Interviewer: What surface does this nanobody cover on its target, a DUF3368 domain-containing protein?

Designer: A patch of helices, strands and loops, mixing glutamines and acidic residues with hydrophobic ones. All structures and binding outcomes here are computed, and none has been tested experimentally.

Interviewer: The target sequence is: MECATMIVSNSTPLINFAAIQRLDILEQLFATIYIPAAVKQEVLVKGAAYNSADEIRNAAFIRTMSIRNVALFNSLRMDLDDGEAEAITLALEQDAELVLLDEAAGRKTAKFHNLTMSGSIGCLATAKQQGLITEIKPILNMMQDKARYWLSKSLYQHVLLKCDELG

The starting nanobody, numbered sequentially rather than by an antibody scheme, is: EVQVVESGGGLVQPGGSLRLSCAASGFSESFSIHKIGWYRQAPGNQHERVAIIHNSGKTFYPDSVKGRFTISRDNAKNTGYLQMNSLKSEDTAVYYCAAFLIRLGILQYWGQGTQVTVSS

The predicted pose of the binder on its target:
């Protein structure tokens, strides 16, 4: 059988890119992204508010996969929302190469389980490094505007400095 | 140690074709390369991405080369290929291959480049 890279995502990164109509960036980075059922329902519900539900529903590169380890999921959801808990459970079950998480609690839990992770900002930085986008600044501004993806001033400036876009 | 080596460049007339090769070696497993990319740089310009292929075989191209260039890979040999058809003078550049790995973060390895010149 073909050996495929397994990338799992939580809701927030998908919503961020869908809200600005740039799911193409994620597709070019990863080819296929897997999400558990709770994440799929969350992105469709939230995407309806931004007229993004059809884009997510029609994105063939986003595939749904069910978790099997309900005990682990129930343990994780004690401290995480259902989407984060399912995404981390799926990533552990599938030995995912990368899990996409934007929220502090989920990222801390993923780090504890030795999962390799990235998020919306990391995806933008990587996309620029790989020549898929020219600048992250206008995209990041759109995410704050349209996806309500809030960044502190210090984080915003740090990201632009690291990507040589400060100014 | 990881090496990426391009070959197949040369001089060709407008409308002609070339096939570039990208041989990657020094990896512990043939499936470790997540994707292979081809880039080009003409004098005075920045690098431009011209093709990407993932380990699944899925490909992406910018509009400037879409329909004329085809990227492919042989995962068993850790080798990527770029078939360039209907070449134009504006395709003249040094072409670089990059191999990208995603496990343990994103690692990238670049070749030294191969010259492609499209001239009558």
């Amino acid at each position: 059988m073909e050996c495929a890279t397994m990338i799992v995502s939580n809701s927030t990164p998908l919503i961020n890119f869908a809200a600005i109509q740039r799911l193409d960036i994620l597709e070019q980075l990863f080819a296929t992204i897997y999400i558990p059922a709770a994440v799929k329902q969350e992105v469709l519900v939230k995407g309806a508010a931004y007229n993004s539900a059809d884009e997510i529903r029609n994105a063939a590169f986003i595939r749904t996969m069910s978790i099997r380890n309900v005990a682990l999921f129930n343990s994780l959801r004690m401290d995480l929302d259902d989407g984060e808990a399912e995404a981390i459970t799926l990533a552990l079950e599938q030995d995912a190469e990368l899990v996409l998480l934007d929220e502090a609690a989920g990222r801390k839990t993923a780090k504890f389980h030795n999962l390799t992770m990235s998020g919306s900002i990391g995806c933008l930085a990587t996309a620029k490094q790989q020549g898929l986008i020219t600048e992250i600044k206008p995209i990041l501004n759109m995410m704050q505007d349209k996806a309500r993806y809030w960044l502190s001033k210090s984080l915003y400036q740090h990201v632009l400095l690291k990507c040589d876009e400060l100014g | 140690e990881v090496q990426v080596v391009e070959s197949g460049g040369g001089l060709v007339q407008p409308g002609g074709s070339l096939r570039l090769s990208c041989a990657a070696s020094g990896f512990s497993e043939s499936f470790s390369i997540h994707k292979i990319g081809w880039y080009r740089q003409a004098p005075g310009n920045q690098h431009e991405r011209v093709a990407i292929i993932h380990n699944s075989g899925k490909t992406f191209y910018p509009d400037s080369v879409k329909g004329r260039f085809t990227i492919s890979r042989d995962n068993a040999k850790n080798t990527g290929y770029l078939q360039m058809n209907s070449l134009k003078s504006e395709d003249t550049a040094v072409y670089y291959c990059a191999a990208f790995l995603i496990r343990l973060g994103i690692l990238q390895y670049w070749g030294q480049g191969t010259q492609v010149t499209v001239s009558s």

What does L107T, in the binder's CDR3, do to binding?

Designer: Predicted binding is about the same. Neither side chain makes a steady target contact, and the start remains the working design.

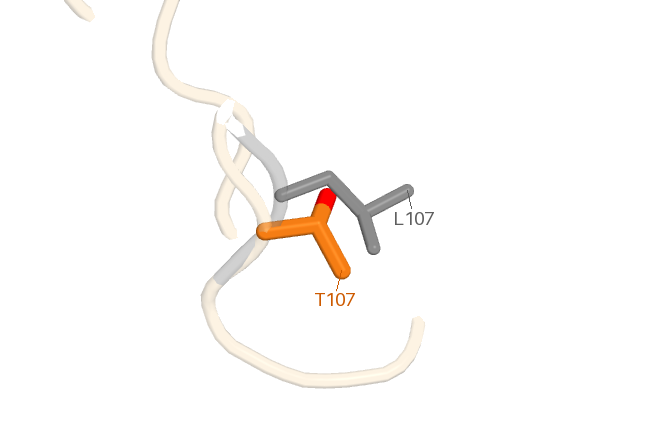
L107T, with the old side chain gray and the new orange; target residues, otherwise blue, are too distant to appear. Each close-up shows one of several predicted models, with close polar atoms joined by dashes; the discussion ignores those that don't recur across predictions.

Interviewer: How does K35Q, in CDR1, rank against the working design?

Designer: Above it in predicted binding, so it is kept. Lysine hydrogen-bonds to target Q130 and the Q28 backbone, whereas glutamine only grazes target T5. The pose shifts: binder Y39 and H54 lose hydrogen bonds, while framework H47 and R49 gain them to the target backbone. The benefit may come from this rearrangement.

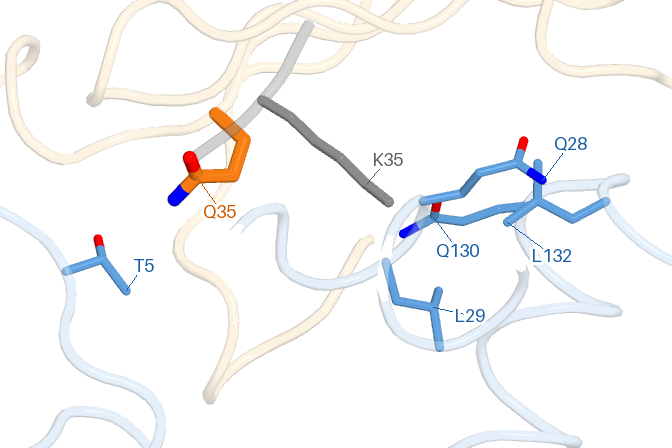
K35Q beside target T5, Q28 and Q130.

Interviewer: How would binding shift with L107T on this background?

Designer: It is predicted to weaken greatly. Neither residue holds a target contact, yet binder H47 and R49 lose their new bonds and H54 regains its own. The effect seems indirect, and leucine stays.

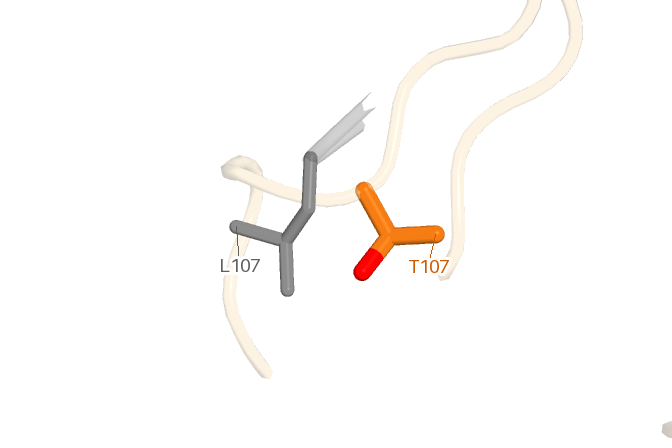
L107T, with no target residue near enough to show.

Interviewer: What consequence does R103E have in CDR3?

Designer: Modelled binding becomes far weaker. Arginine lies against target E97 and T116, its backbone hydrogen-bonding to E97. With glutamate, no reliable pose emerges, plausibly because the negative charges repel.

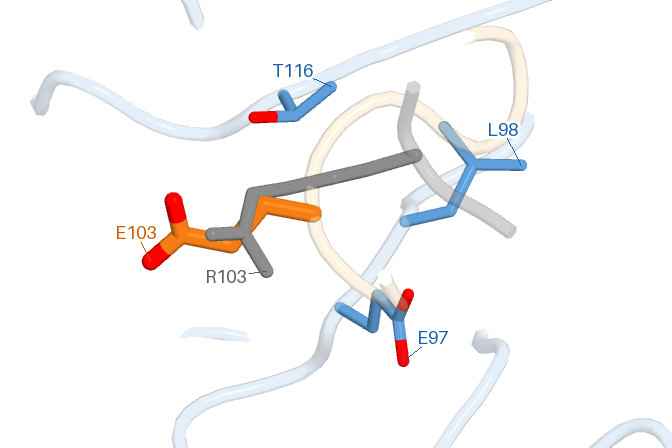
R103E overlaid on the earlier pose, near target E97, L98 and T116.

Interviewer: Which binds more tightly, the L101H variant or the working design?

Designer: The working design, by prediction. This CDR3 leucine only brushes target E97, and histidine makes no lasting contact. The pose shifts, trading the backbone bonds of binder H47 and R49 for those of Y39 and H54, but the contacts do not clearly explain the loss.

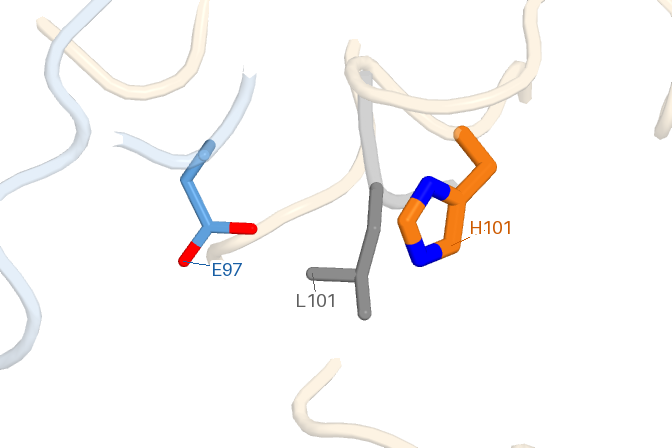
L101H near target E97.

Interviewer: Does H34N, in CDR1, make binding tighter or looser?

Designer: Tighter in the predictions, so it joins K35Q in the working design. Histidine has no steady partner, while the smaller asparagine hydrogen-bonds to target T5 and E97, which may anchor the loop. The pose moves too: binder Q35 and Y39 bond to target Q130, and binder H54 to the target Q28 backbone, as binder H47 and R49 release their backbone bonds.

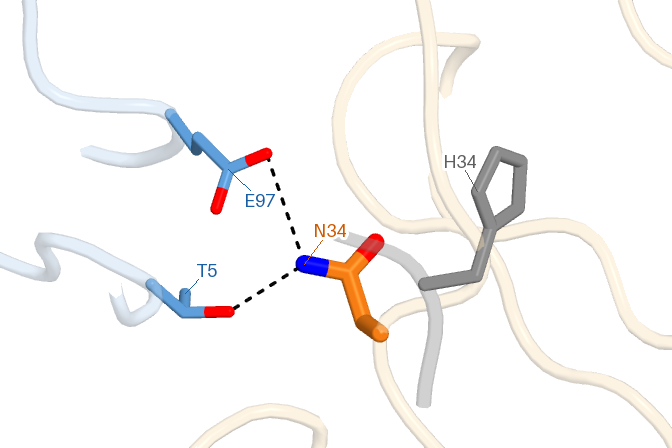
H34N with target T5 and E97.

Interviewer: What is the effect of H54V, in CDR2?

Designer: Greatly reduced predicted binding. Histidine hydrogen-bonds to the target Q28 backbone and rests against L29, F30 and A31. Valine's side chain cannot form that bond, which may be why the variant has no dependable pose.

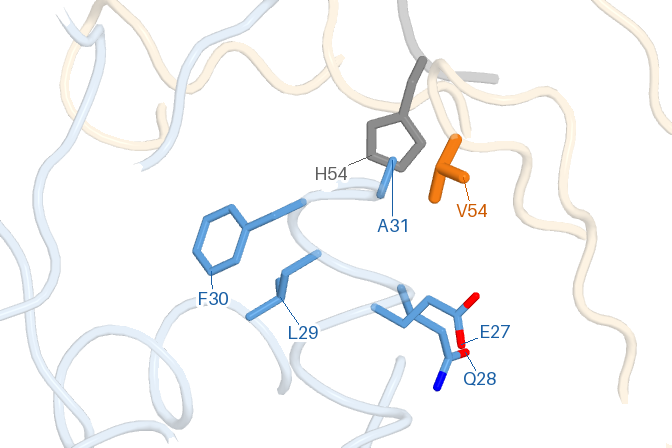
H54V beside target residues E27 through A31.

Interviewer: Where does R103N rank?

Designer: Far below the working design in predicted binding. Arginine now forms salt bridges with target D95 and E97, whereas asparagine scarcely reaches target E97 and T116. Together with the glutamate trial, this suggests that the acidic loop favors a long, positive side chain.

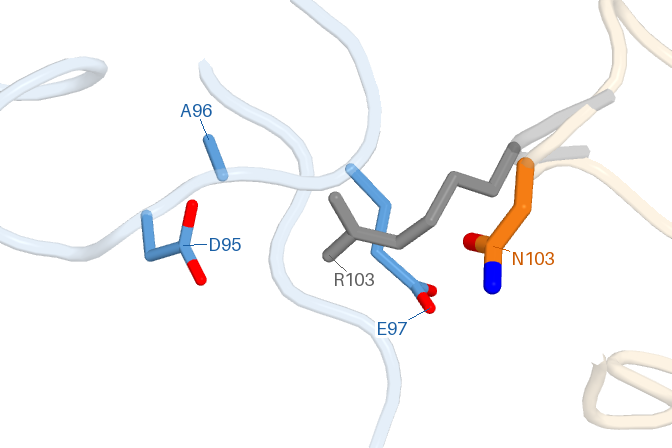
R103N with target D95, A96 and E97.

Interviewer: Would S32E, in CDR1, shift binding?

Designer: Little shift is expected, so serine stays. It has no stable contact, and glutamate only skims target A4, suggesting a peripheral position.

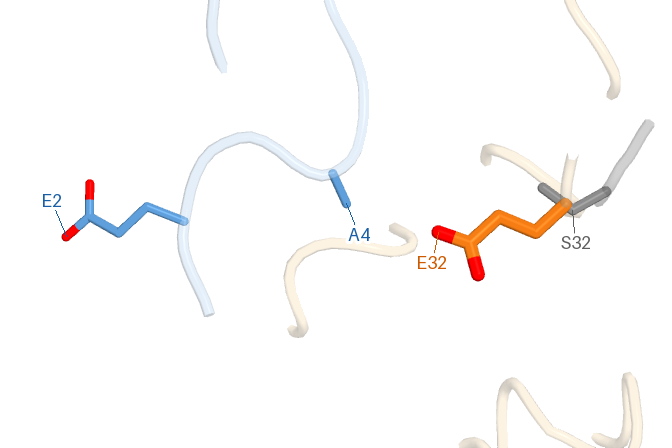
S32E near target E2 and A4.

Interviewer: What follows from N55K, in CDR2?

Designer: Computed binding is essentially unchanged. Asparagine's hydrogen bonds to target T5 give way to lysine's packing against target C3 and a salt bridge with E97. The exchange appears even and is not carried forward.

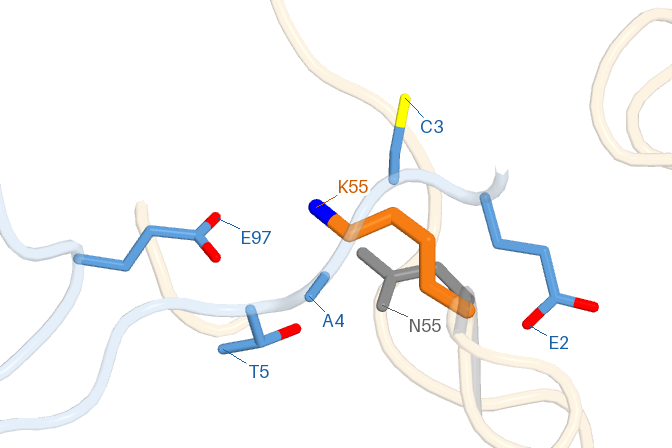
N55K with target C3, T5 and E97.

Interviewer: Which holds more tightly, N55S or the working design?

Designer: Neither; they are predicted to be about equivalent. Serine also hydrogen-bonds to target T5, apparently doing much the same job. Asparagine stays.

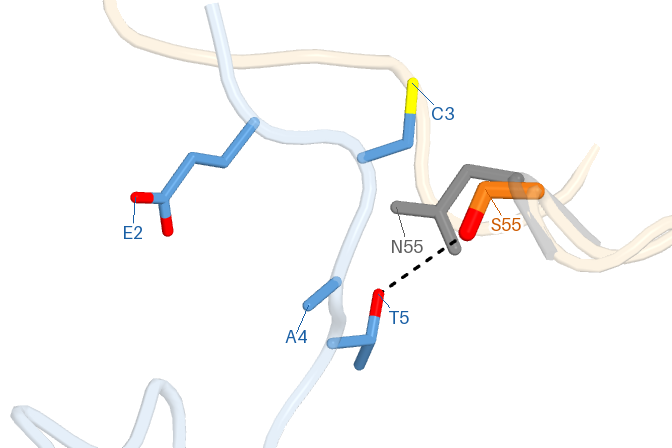
N55S beside target residues E2 through T5.

Interviewer: Is binding tighter or looser with H54L?

Designer: Far looser, by prediction, with no convincing pose. Leucine is larger than valine but equally unable to replace histidine's bond to the target Q28 backbone. Hydrophobic bulk alone seems insufficient here.

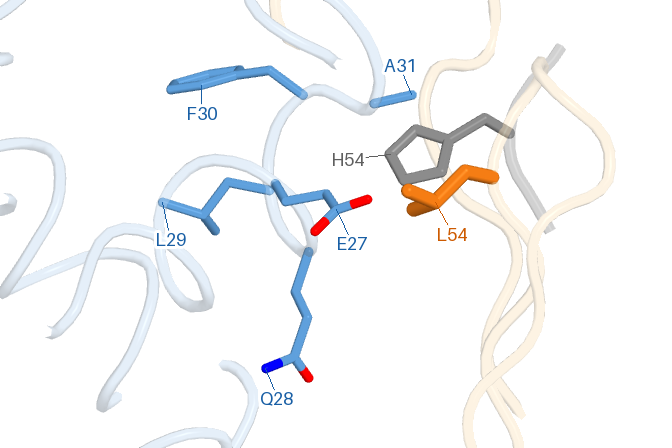
H54L beside target residues E27 through A31.

Interviewer: What does I102F, in CDR3, do?

Designer: It leaves predicted binding about the same and is not kept. Both side chains contact target F30 and L98, with the ring adding T5 and I7 but leaving E97. Binder Y39 and K58 lose hydrogen bonds while Q35 and R103 gain them, so the changes may cancel.

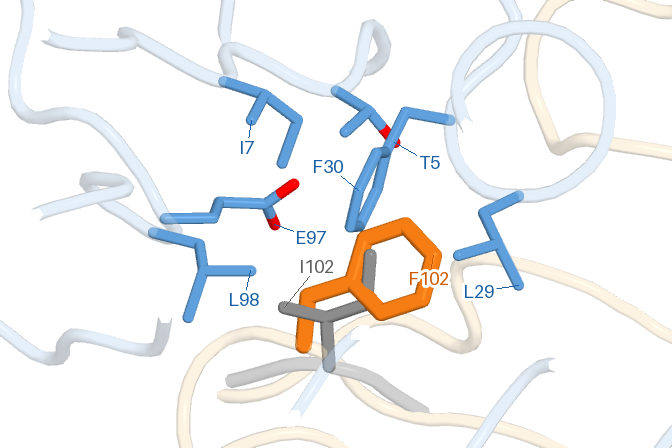
I102F among target T5, I7, F30 and L98.

Interviewer: How does N34M rank?

Designer: Below the working design in modelled binding. Methionine loses the hydrogen bonds to target T5 and E97, and the pose returns to the binder H47 and R49 backbone contacts. That supports a role for asparagine's short, polar side chain in seating the binder.

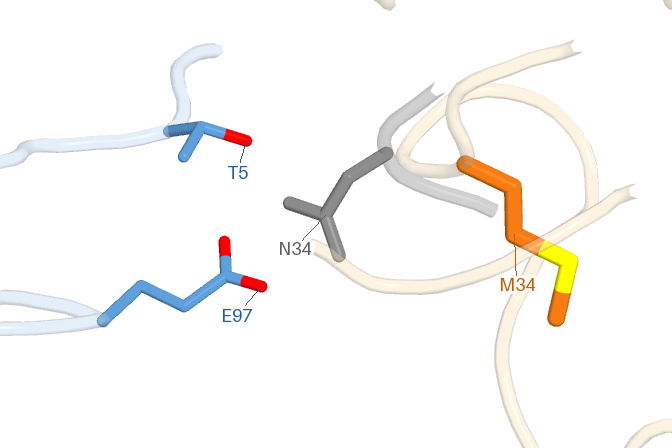
N34M with target T5 and E97.

Interviewer: How would binding shift with L107T, now that the binder has N34 and Q35?

Designer: It is predicted to strengthen, and the mutation is kept. Where leucine has no steady contact, threonine hydrogen-bonds to target Q129. Binder Q108 also settles against that glutamine, and binder I106 against target T116. Only H34N separates this trial from the previous L107T trial, so the pose it favors probably brings threonine within reach.

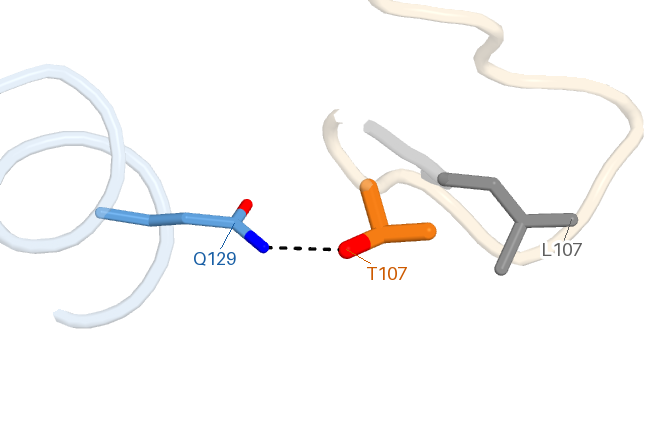
L107T with target Q129.

Interviewer: What consequence does I102L have?

Designer: Predicted binding becomes weaker. Leucine keeps isoleucine's contacts with target E97 and L98 and adds I7 and F30. However, binder Y39 and T107 lose their bonds to target Q130 and Q129, respectively, and the extra packing apparently does not compensate.

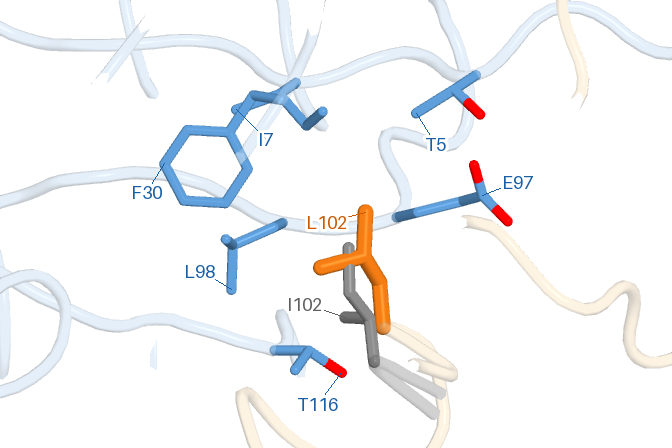
I102L among target I7, F30, E97 and L98.

Interviewer: Which binds more tightly, the CDR3 variant I106Q or the working design?

Designer: They look equivalent in the predictions. Both side chains lie against target T116. Glutamine adds a hydrogen bond to the target M117 backbone, perhaps offset by the cost of shedding water from its amide. Isoleucine stays.

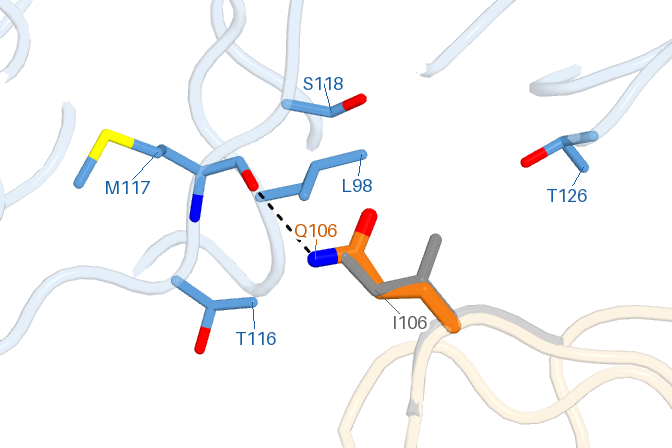
I106Q with target T116 and M117.

Interviewer: Which design ranks best overall?

Designer: The one carrying H34N, K35Q and L107T, predicted to bind far better than the start, with a confidently modelled interface. Its sequence is: EVQVVESGGGLVQPGGSLRLSCAASGFSESFSINQIGWYRQAPGNQHERVAIIHNSGKTFYPDSVKGRFTISRDNAKNTGYLQMNSLKSEDTAVYYCAAFLIRLGITQYWGQGTQVTVSS

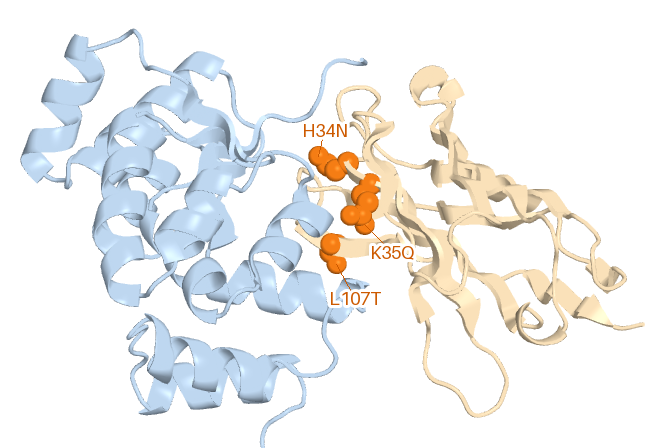
The final complex, target pale blue and binder pale orange, with the side chains changed by H34N, K35Q and L107T as orange spheres.

Interviewer: What does this target want from a binder?

Designer: The predictions favor histidine at binder position 54, bonding to the target Q28 backbone, and arginine at 103, facing the acidic loop around target E97. They also favor neutral hydrogen-bonding side chains: asparagine at 34 for target T5 and E97, glutamine at 35 for target Q28 and Q130, and, with those in place, threonine at 107 for target Q129. Isoleucine at 102 suits the patch around target L98. Binder Y39, R49, K58 and F60 also line the interface, though no trial varies them, while positions 32, 55 and 106 tolerate the mutations tried.

The predictions argue against aliphatic residues at binder position 54, removing the positive charge at 103, methionine at 34, histidine at 101 and leucine at 102. Added packing is best judged alongside the hydrogen bonds it displaces, and each mutation in the pose its neighbors create.